Designing a minibinder against the Bdellovibrio serine protease spb1

The target was the serine protease spb1 from Bdellovibrio, possibly a single domain of it.

Target sequence: MKVLLLLISIGAFLGCARPDYISAQEWQRLNGNPLPANTCTGEFKALGICARLQWTKTPNSTEAQEFLLELQGDTSLFDDISIILWMPSMGHGSAPVKIEKLSATQYRITNVYFIMPGDWDVRMSLKKSGQTLDQLFIPLMVP

Starting binder sequence: QQQFQNEDEFREYMKKMMKLQKKHFEEFLKAEVKDPKKRKRLRKKFDKKMAEYYEKKFEQFLAQ

A model of the two together, with the target as the first chain:
Amino acid sequence: MKVLLLLISIGAFLGCARPDYISAQEWQRLNGNPLPANTCTGEFKALGICARLQWTKTPNSTEAQEFLLELQGDTSLFDDISIILWMPSMGHGSAPVKIEKLSATQYRITNVYFIMPGDWDVRMSLKKSGQTLDQLFIPLMVP
Amino acid sequence: QQQFQNEDEFREYMKKMMKLQKKHFEEFLKAEVKDPKKRKRLRKKFDKKMAEYYEKKFEQFLAQ
Repeated sequence: MKVLLLLISIGAFLGCARPDYISAQEWQRLNGNPLPANTCTGEFKALGICARLQWTKTPNSTEAQEFLLELQGDTSLFDDISIILWMPSMGHGSAPVKIEKLSATQYRITNVYFIMPGDWDVRMSLKKSGQTLDQLFIPLMVP
Repeated sequence: QQQFQNEDEFREYMKKMMKLQKKHFEEFLKAEVKDPKKRKRLRKKFDKKMAEYYEKKFEQFLAQ
């Protein structure tokens, strides 16, 4: 048994990879069916909080969008959330979204304008006393 | 599919959409970009991309 094989396999995981952007068809499938109860759209890894985004309609670049943000985990760990829309290929975002807290675990996000087609992030930060504790970027390909 | 009865109707729709998209882009700049030089660079890039996008949309309208 040679130890050399273990060293090679460990080193391969240090490379940077960009997330694959979720296509409009994938988002339509996810939002046209009940949300999988046991899966997250993404995870705030530092705080261990699962985020699920449920869109009211297929994301598009022609009208205002809206989603429900559902959080699973200890939501007492933060006191504020910020959300911005960012277009990495263009180096800009969109107008500020509107965030309405419905409960400790649910937020309604409106004024979501993907102002042109392309690759977008929904960039979310959990904060306490103005300090960012965790971040989650949800990639989306908008038609 | 939304169908436009004539070219003028399509052009008015495109002008409305361009104004709305520009409005939301300017709101982004107001909220997130303080540096006037960066604002100018981002505006040029945005305007060019929007012109290309709407030229393509108009060509698609004419081809239908």

All structures and binding effects described here were predicted by computation, and none was measured in the laboratory.

The first variant carried Y53K and ranked lower than the starting design, which remained the baseline. Tyr53, in the binder's second helix, had packed against the target's Pro117, whereas the lysine variant could not be placed reliably on the target. Aromatic rings stack well against proline, and the starting design may have depended on that contact.

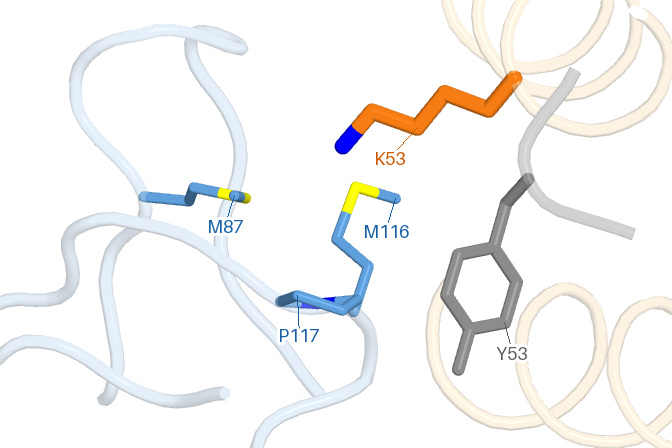
Y53K near target Met87, Met116 and Pro117, with the old side chain gray, the new one orange and target residues blue, as in all close-ups. Only one of the repeated predictions is pictured each time, with dashes for its possible hydrogen bonds; the discussion ignores those that don't recur across predictions.

Combining Q21E, A31G and F46M sharply decreased predicted affinity, and the mutations were dropped. In the baseline, the binder's Gln21 hydrogen-bonded to the backbone of target Ile115, its Ala31 lay against target Pro96, and its Phe46 packed on Ile115. No dependable pose emerged for the variant. Glutamate cannot donate a hydrogen bond as glutamine does, glycine weakens helices, and methionine lacks a rigid ring, so any of the three could have contributed.

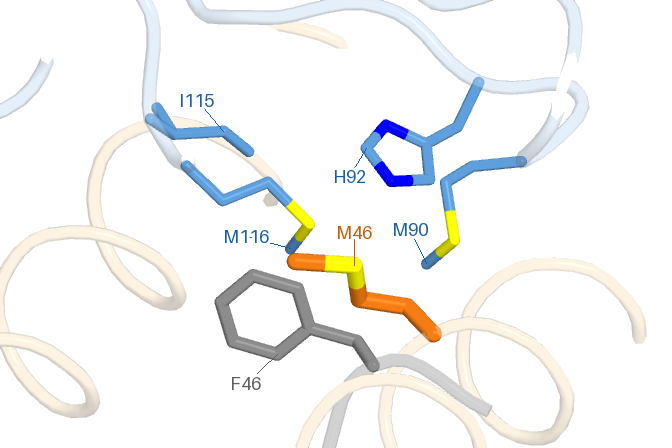
F46M beside target Met90, His92, Ile115 and Met116.

The M50L variant ranked higher and became the baseline. Met50, in the binder's second helix, had packed against target Met116, but leucine only grazed that residue, so the contacts did not explain the gain. The less flexible leucine may have steadied the helix.

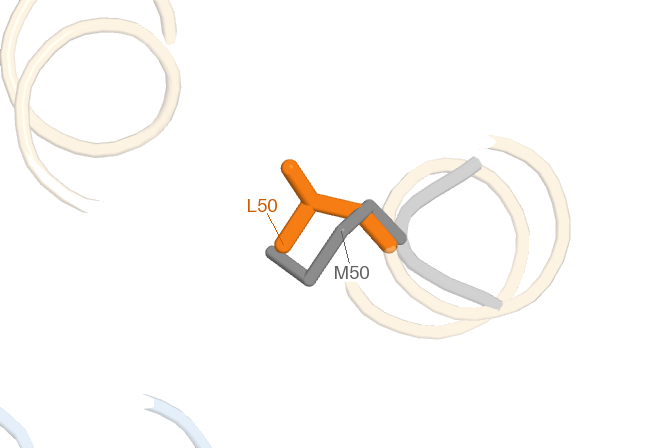
M50L, with the old binder superimposed on the new pose and no target residue near enough to show.

With L20A, predicted affinity decreased steeply, and leucine was kept. Leu20, in the binder's first helix, had made no consistent contact with the target, yet the alanine variant had no reliable pose. No lost contact at this position accounted for the result.

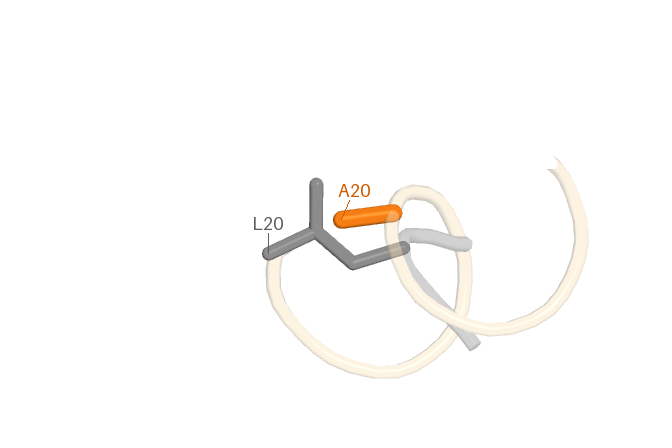
L20A, with no target residue within drawing distance.

Q5D left the ranking essentially unchanged and was not adopted. The position lay in a loop near the binder's N-terminus, where neither glutamine nor aspartate engaged the target consistently.

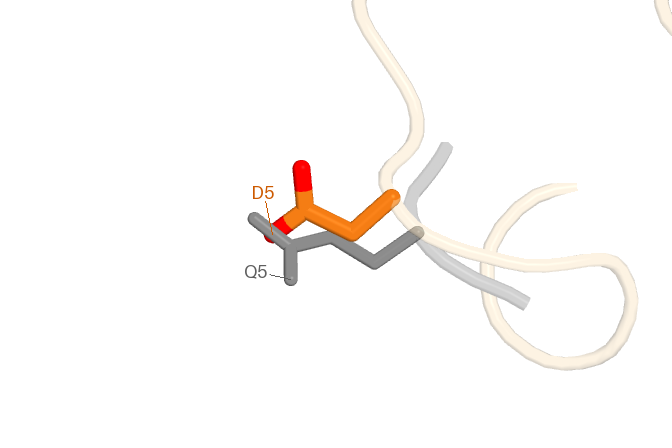
Q5D, with no target residue close enough to appear.

Predicted affinity increased with M17I, which joined the baseline. Isoleucine packed from the binder's first helix against target Thr62, as methionine had. Nearby, the binder's Gln21 moved its hydrogen bond from the backbone of target Ile115 to that of Ser61, while packing on Ile115. The binder's Lys49 gained contact with target Met116, and its Lys45 lost a hydrogen bond to the backbone of target Met90. The shorter, branched side chain may have let the helices settle more favorably.

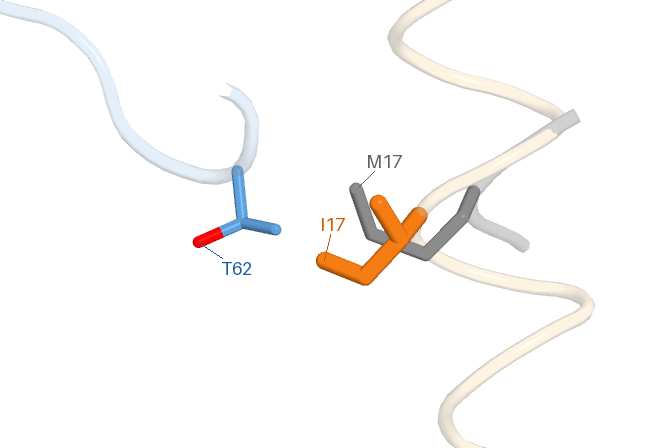
M17I against target Thr62.

A variant with H24Y, D35S and Y53K ranked higher, and all three mutations were carried forward. In the binder's first helix, Tyr24 kept the histidine's backbone-to-backbone hydrogen bond with target Ala95 and its packing on Ala95, Tyr113 and Ile115. The longer side chain also reached target Asn111, packing against it and forming a hydrogen bond. The binder's Leu20 and Gln21 both gained contact with target Tyr113, while its loop position 35 still had no steady partner.

The binder's Lys53 now lay along target Met116 and Pro117 and hydrogen-bonded to the Pro117 backbone. Since Y53K alone had ranked lower earlier, its effect may have depended on the surrounding sequence, or been outweighed here. Tyr24 was a plausible source of the gain, but the variant did not isolate it.

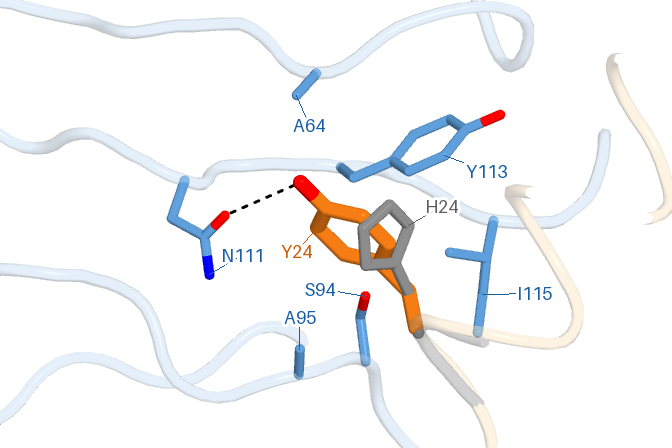
H24Y among target Ala64, Ser94, Ala95, Asn111, Tyr113 and Ile115.

K56R made no appreciable difference to predicted affinity, so lysine stayed. The mutation preserved a positive charge in the binder's second helix, and neither side chain had a lasting contact with the target.

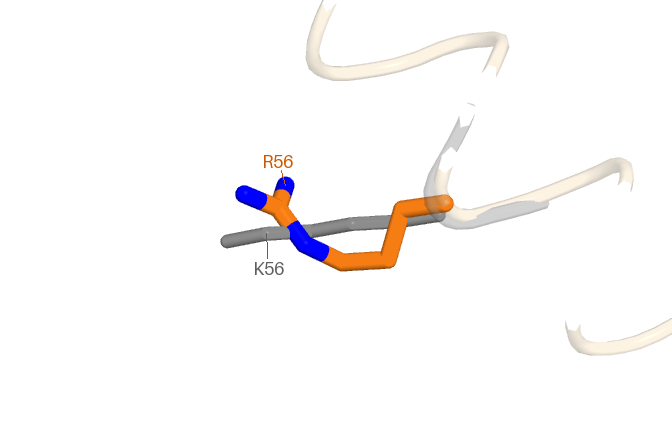
K56R, with no target residue in range of the drawing.

Together, Y24H and F28W ranked lower and were discarded. Restoring histidine to the binder removed the packing and hydrogen bond with target Asn111, and the binder's Leu20 and Gln21 lost contact with target Tyr113. Also in the first helix, Trp28 touched the same target residues as phenylalanine had: Trp86, His92, Gly93 and Ser94. The losses supported a role for Tyr24, although the bulkier Trp28 might also have fitted less well.

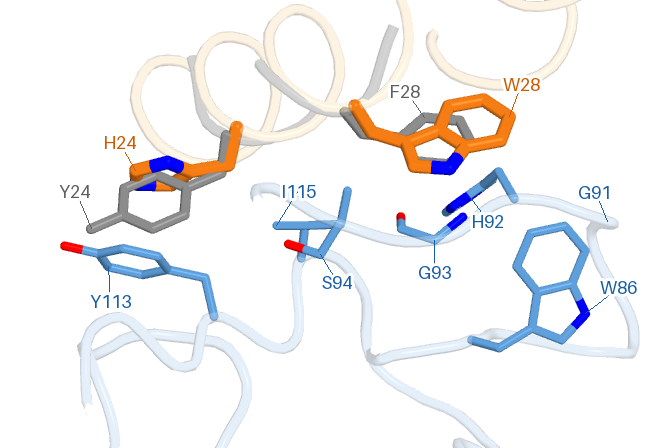
Y24H and F28W with target Trp86, Gly91, His92, Gly93, Ser94, Tyr113 and Ile115.

F25Y decreased predicted affinity, and the baseline kept phenylalanine. Both rings packed from the binder's first helix against target His92 and Ile115, but with tyrosine the pose shifted. The binder's Lys45 lost its packing on target Met90, and its Phe46 came away from target His92. Its Gln21 hydrogen bond returned from target Ser61 to Ile115, and its Leu20 met target Glu63. The site apparently accommodated an added polar group poorly.

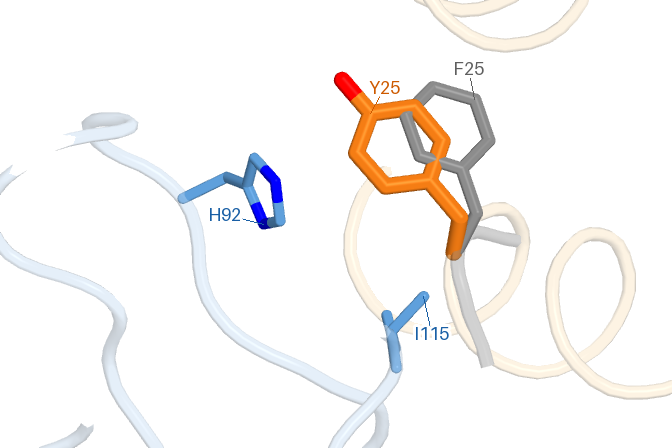
F25Y beside target His92 and Ile115, with the old binder superimposed on the new pose.

The pair L20A and Y54H ranked higher and gave the new baseline. The binder's Ala20 packed on target Tyr113, as leucine had come to do. In its second helix, Tyr54 had only brushed target Ser61, and histidine made no consistent contact. These contacts did not explain the gain, and neither mutation could be credited alone. L20A had ranked much lower in an earlier background, so the intervening mutations or the accompanying His54 may have changed what position 20 tolerated.

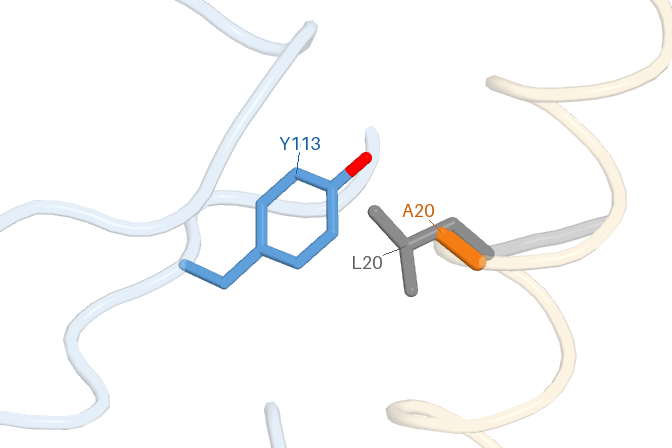
L20A next to target Tyr113.

Predicted affinity decreased greatly with Q21Y, F28N and K53R, none of which was retained. The binder's Gln21 had hydrogen-bonded to the backbone of target Ser61 and packed on Tyr113 and Ile115. Its Phe28 had covered target Trp86 and the His92 to Ser94 loop, and its Lys53 had rested on target Met116 and Pro117. The variant yielded no trustworthy pose. Crowding by tyrosine and the loss of the phenylalanine ring were both plausible causes, but the three effects could not be separated.

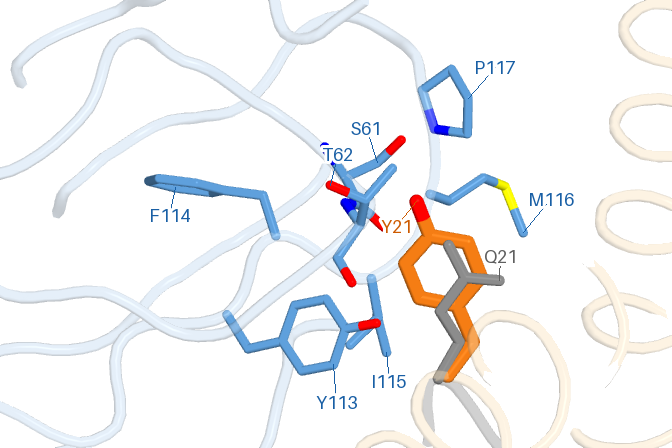
Q21Y near target Ser61, Thr62 and Tyr113 through Pro117, with the variant superimposed on the earlier design's pose.

The K49R variant ranked about level with the baseline and was set aside. Arginine packed from the binder's second helix on target Met90 and Met116, just as lysine had. Either long hydrocarbon stem seemed adequate against these methionines.

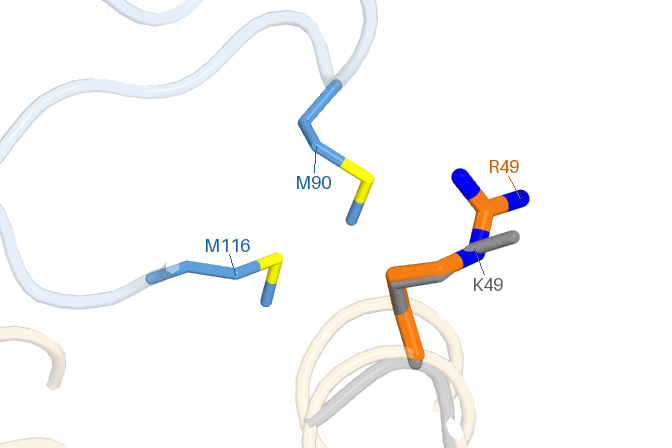
K49R alongside target Met90 and Met116.

Introducing F46W, K53D and K57W into the binder's second helix gave a variant that ranked lower, and the baseline stood. Trp46 kept contact with target His92 and Met116 but lost Ile115. The short Asp53 touched target Pro117 but no longer Met116. Trp57 packed on target Thr62, giving up the lysine's hydrogen bond to target Ser61. Each mutation thus cost an interaction, and any might have contributed.

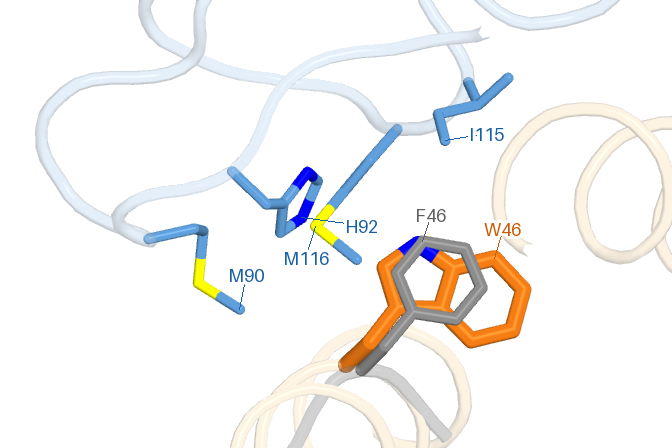
F46W among target Met90, His92, Ile115 and Met116.

F25N caused a large decrease in predicted affinity and was rejected. The binder's Phe25 had packed on target His92 and Ile115, and with the small, polar asparagine no convincing pose was found. Taken with F25Y, this suggested that the site needed a sizeable and wholly nonpolar side chain.

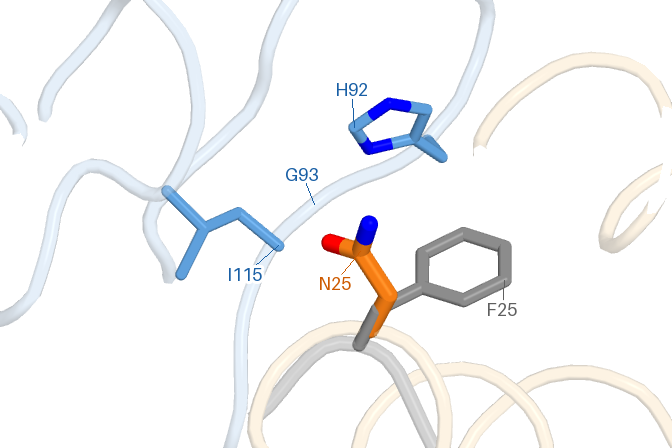
F25N near target His92, Gly93 and Ile115, with the variant superimposed on the earlier design's pose.

With F46Y, the ranking hardly moved, and phenylalanine was retained. The binder's Tyr46 preserved the packing on target His92, Ile115 and Met116 and added a hydrogen bond to the Ile115 backbone, while its Leu50 lost contact with Met116. Unlike position 25, this site offered the hydroxyl a partner, though without a net predicted benefit.

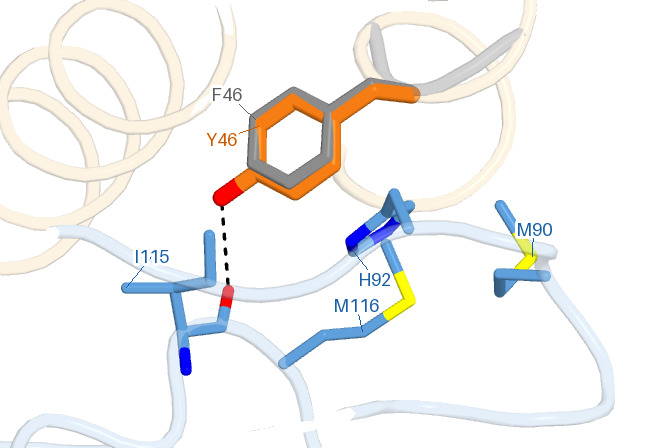
F46Y with target Met90, His92, Ile115 and Met116.

The best design was therefore the baseline established by L20A and Y54H, which also carried M17I, H24Y, D35S, M50L and Y53K. It ranked far higher than the starting design, and its interface was predicted with confidence.

Final binder sequence: QQQFQNEDEFREYMKKIMKAQKKYFEEFLKAEVKSPKKRKRLRKKFDKKLAEKHEKKFEQFLAQ

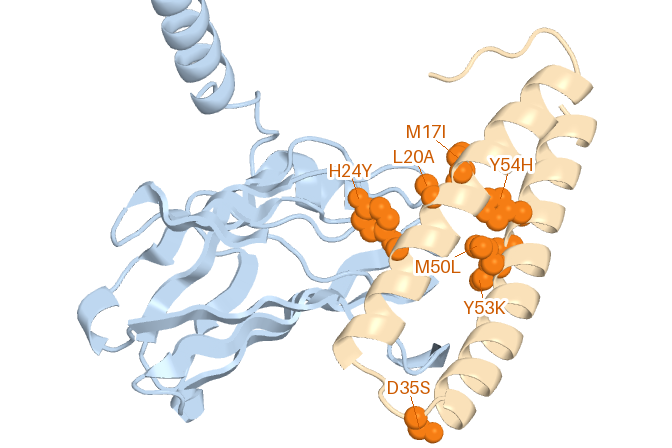
The final complex, with the target pale blue, the binder pale orange and side chains that differ from the start as orange spheres.

On this target, the predictions favored an aromatic cluster presented by two binder helices. The clearest preference was for Phe25 against target His92 and Ile115. Beside it, the binder's Phe28 covered target Trp86 and the His92 to Ser94 loop, and its position 46 accepted phenylalanine or tyrosine against target His92, Ile115 and Met116. Tyr24 appeared to suit the target surface formed by Ala95, Tyr113 and Ile115, with the reach to hydrogen-bond to Asn111, although it was never tested alone.

Around this core, the favored binder had a branched Ile17 on target Thr62, Gln21 and Lys57 hydrogen-bonded to target Ser61, and Leu50 by target Met116. The long stems of its Lys45, Lys49 and Lys53 lay over target Met90, Met116 and Pro117, with arginine serving equally at position 49. The predictions argued against polar groups at binder position 25 and, less firmly because the mutations came in groups, against replacing Gln21 or Phe28, or placing methionine or tryptophan at position 46. Alanine at 20 and lysine at 53 were favored only in combination with other mutations, so neither should be assumed to help on its own.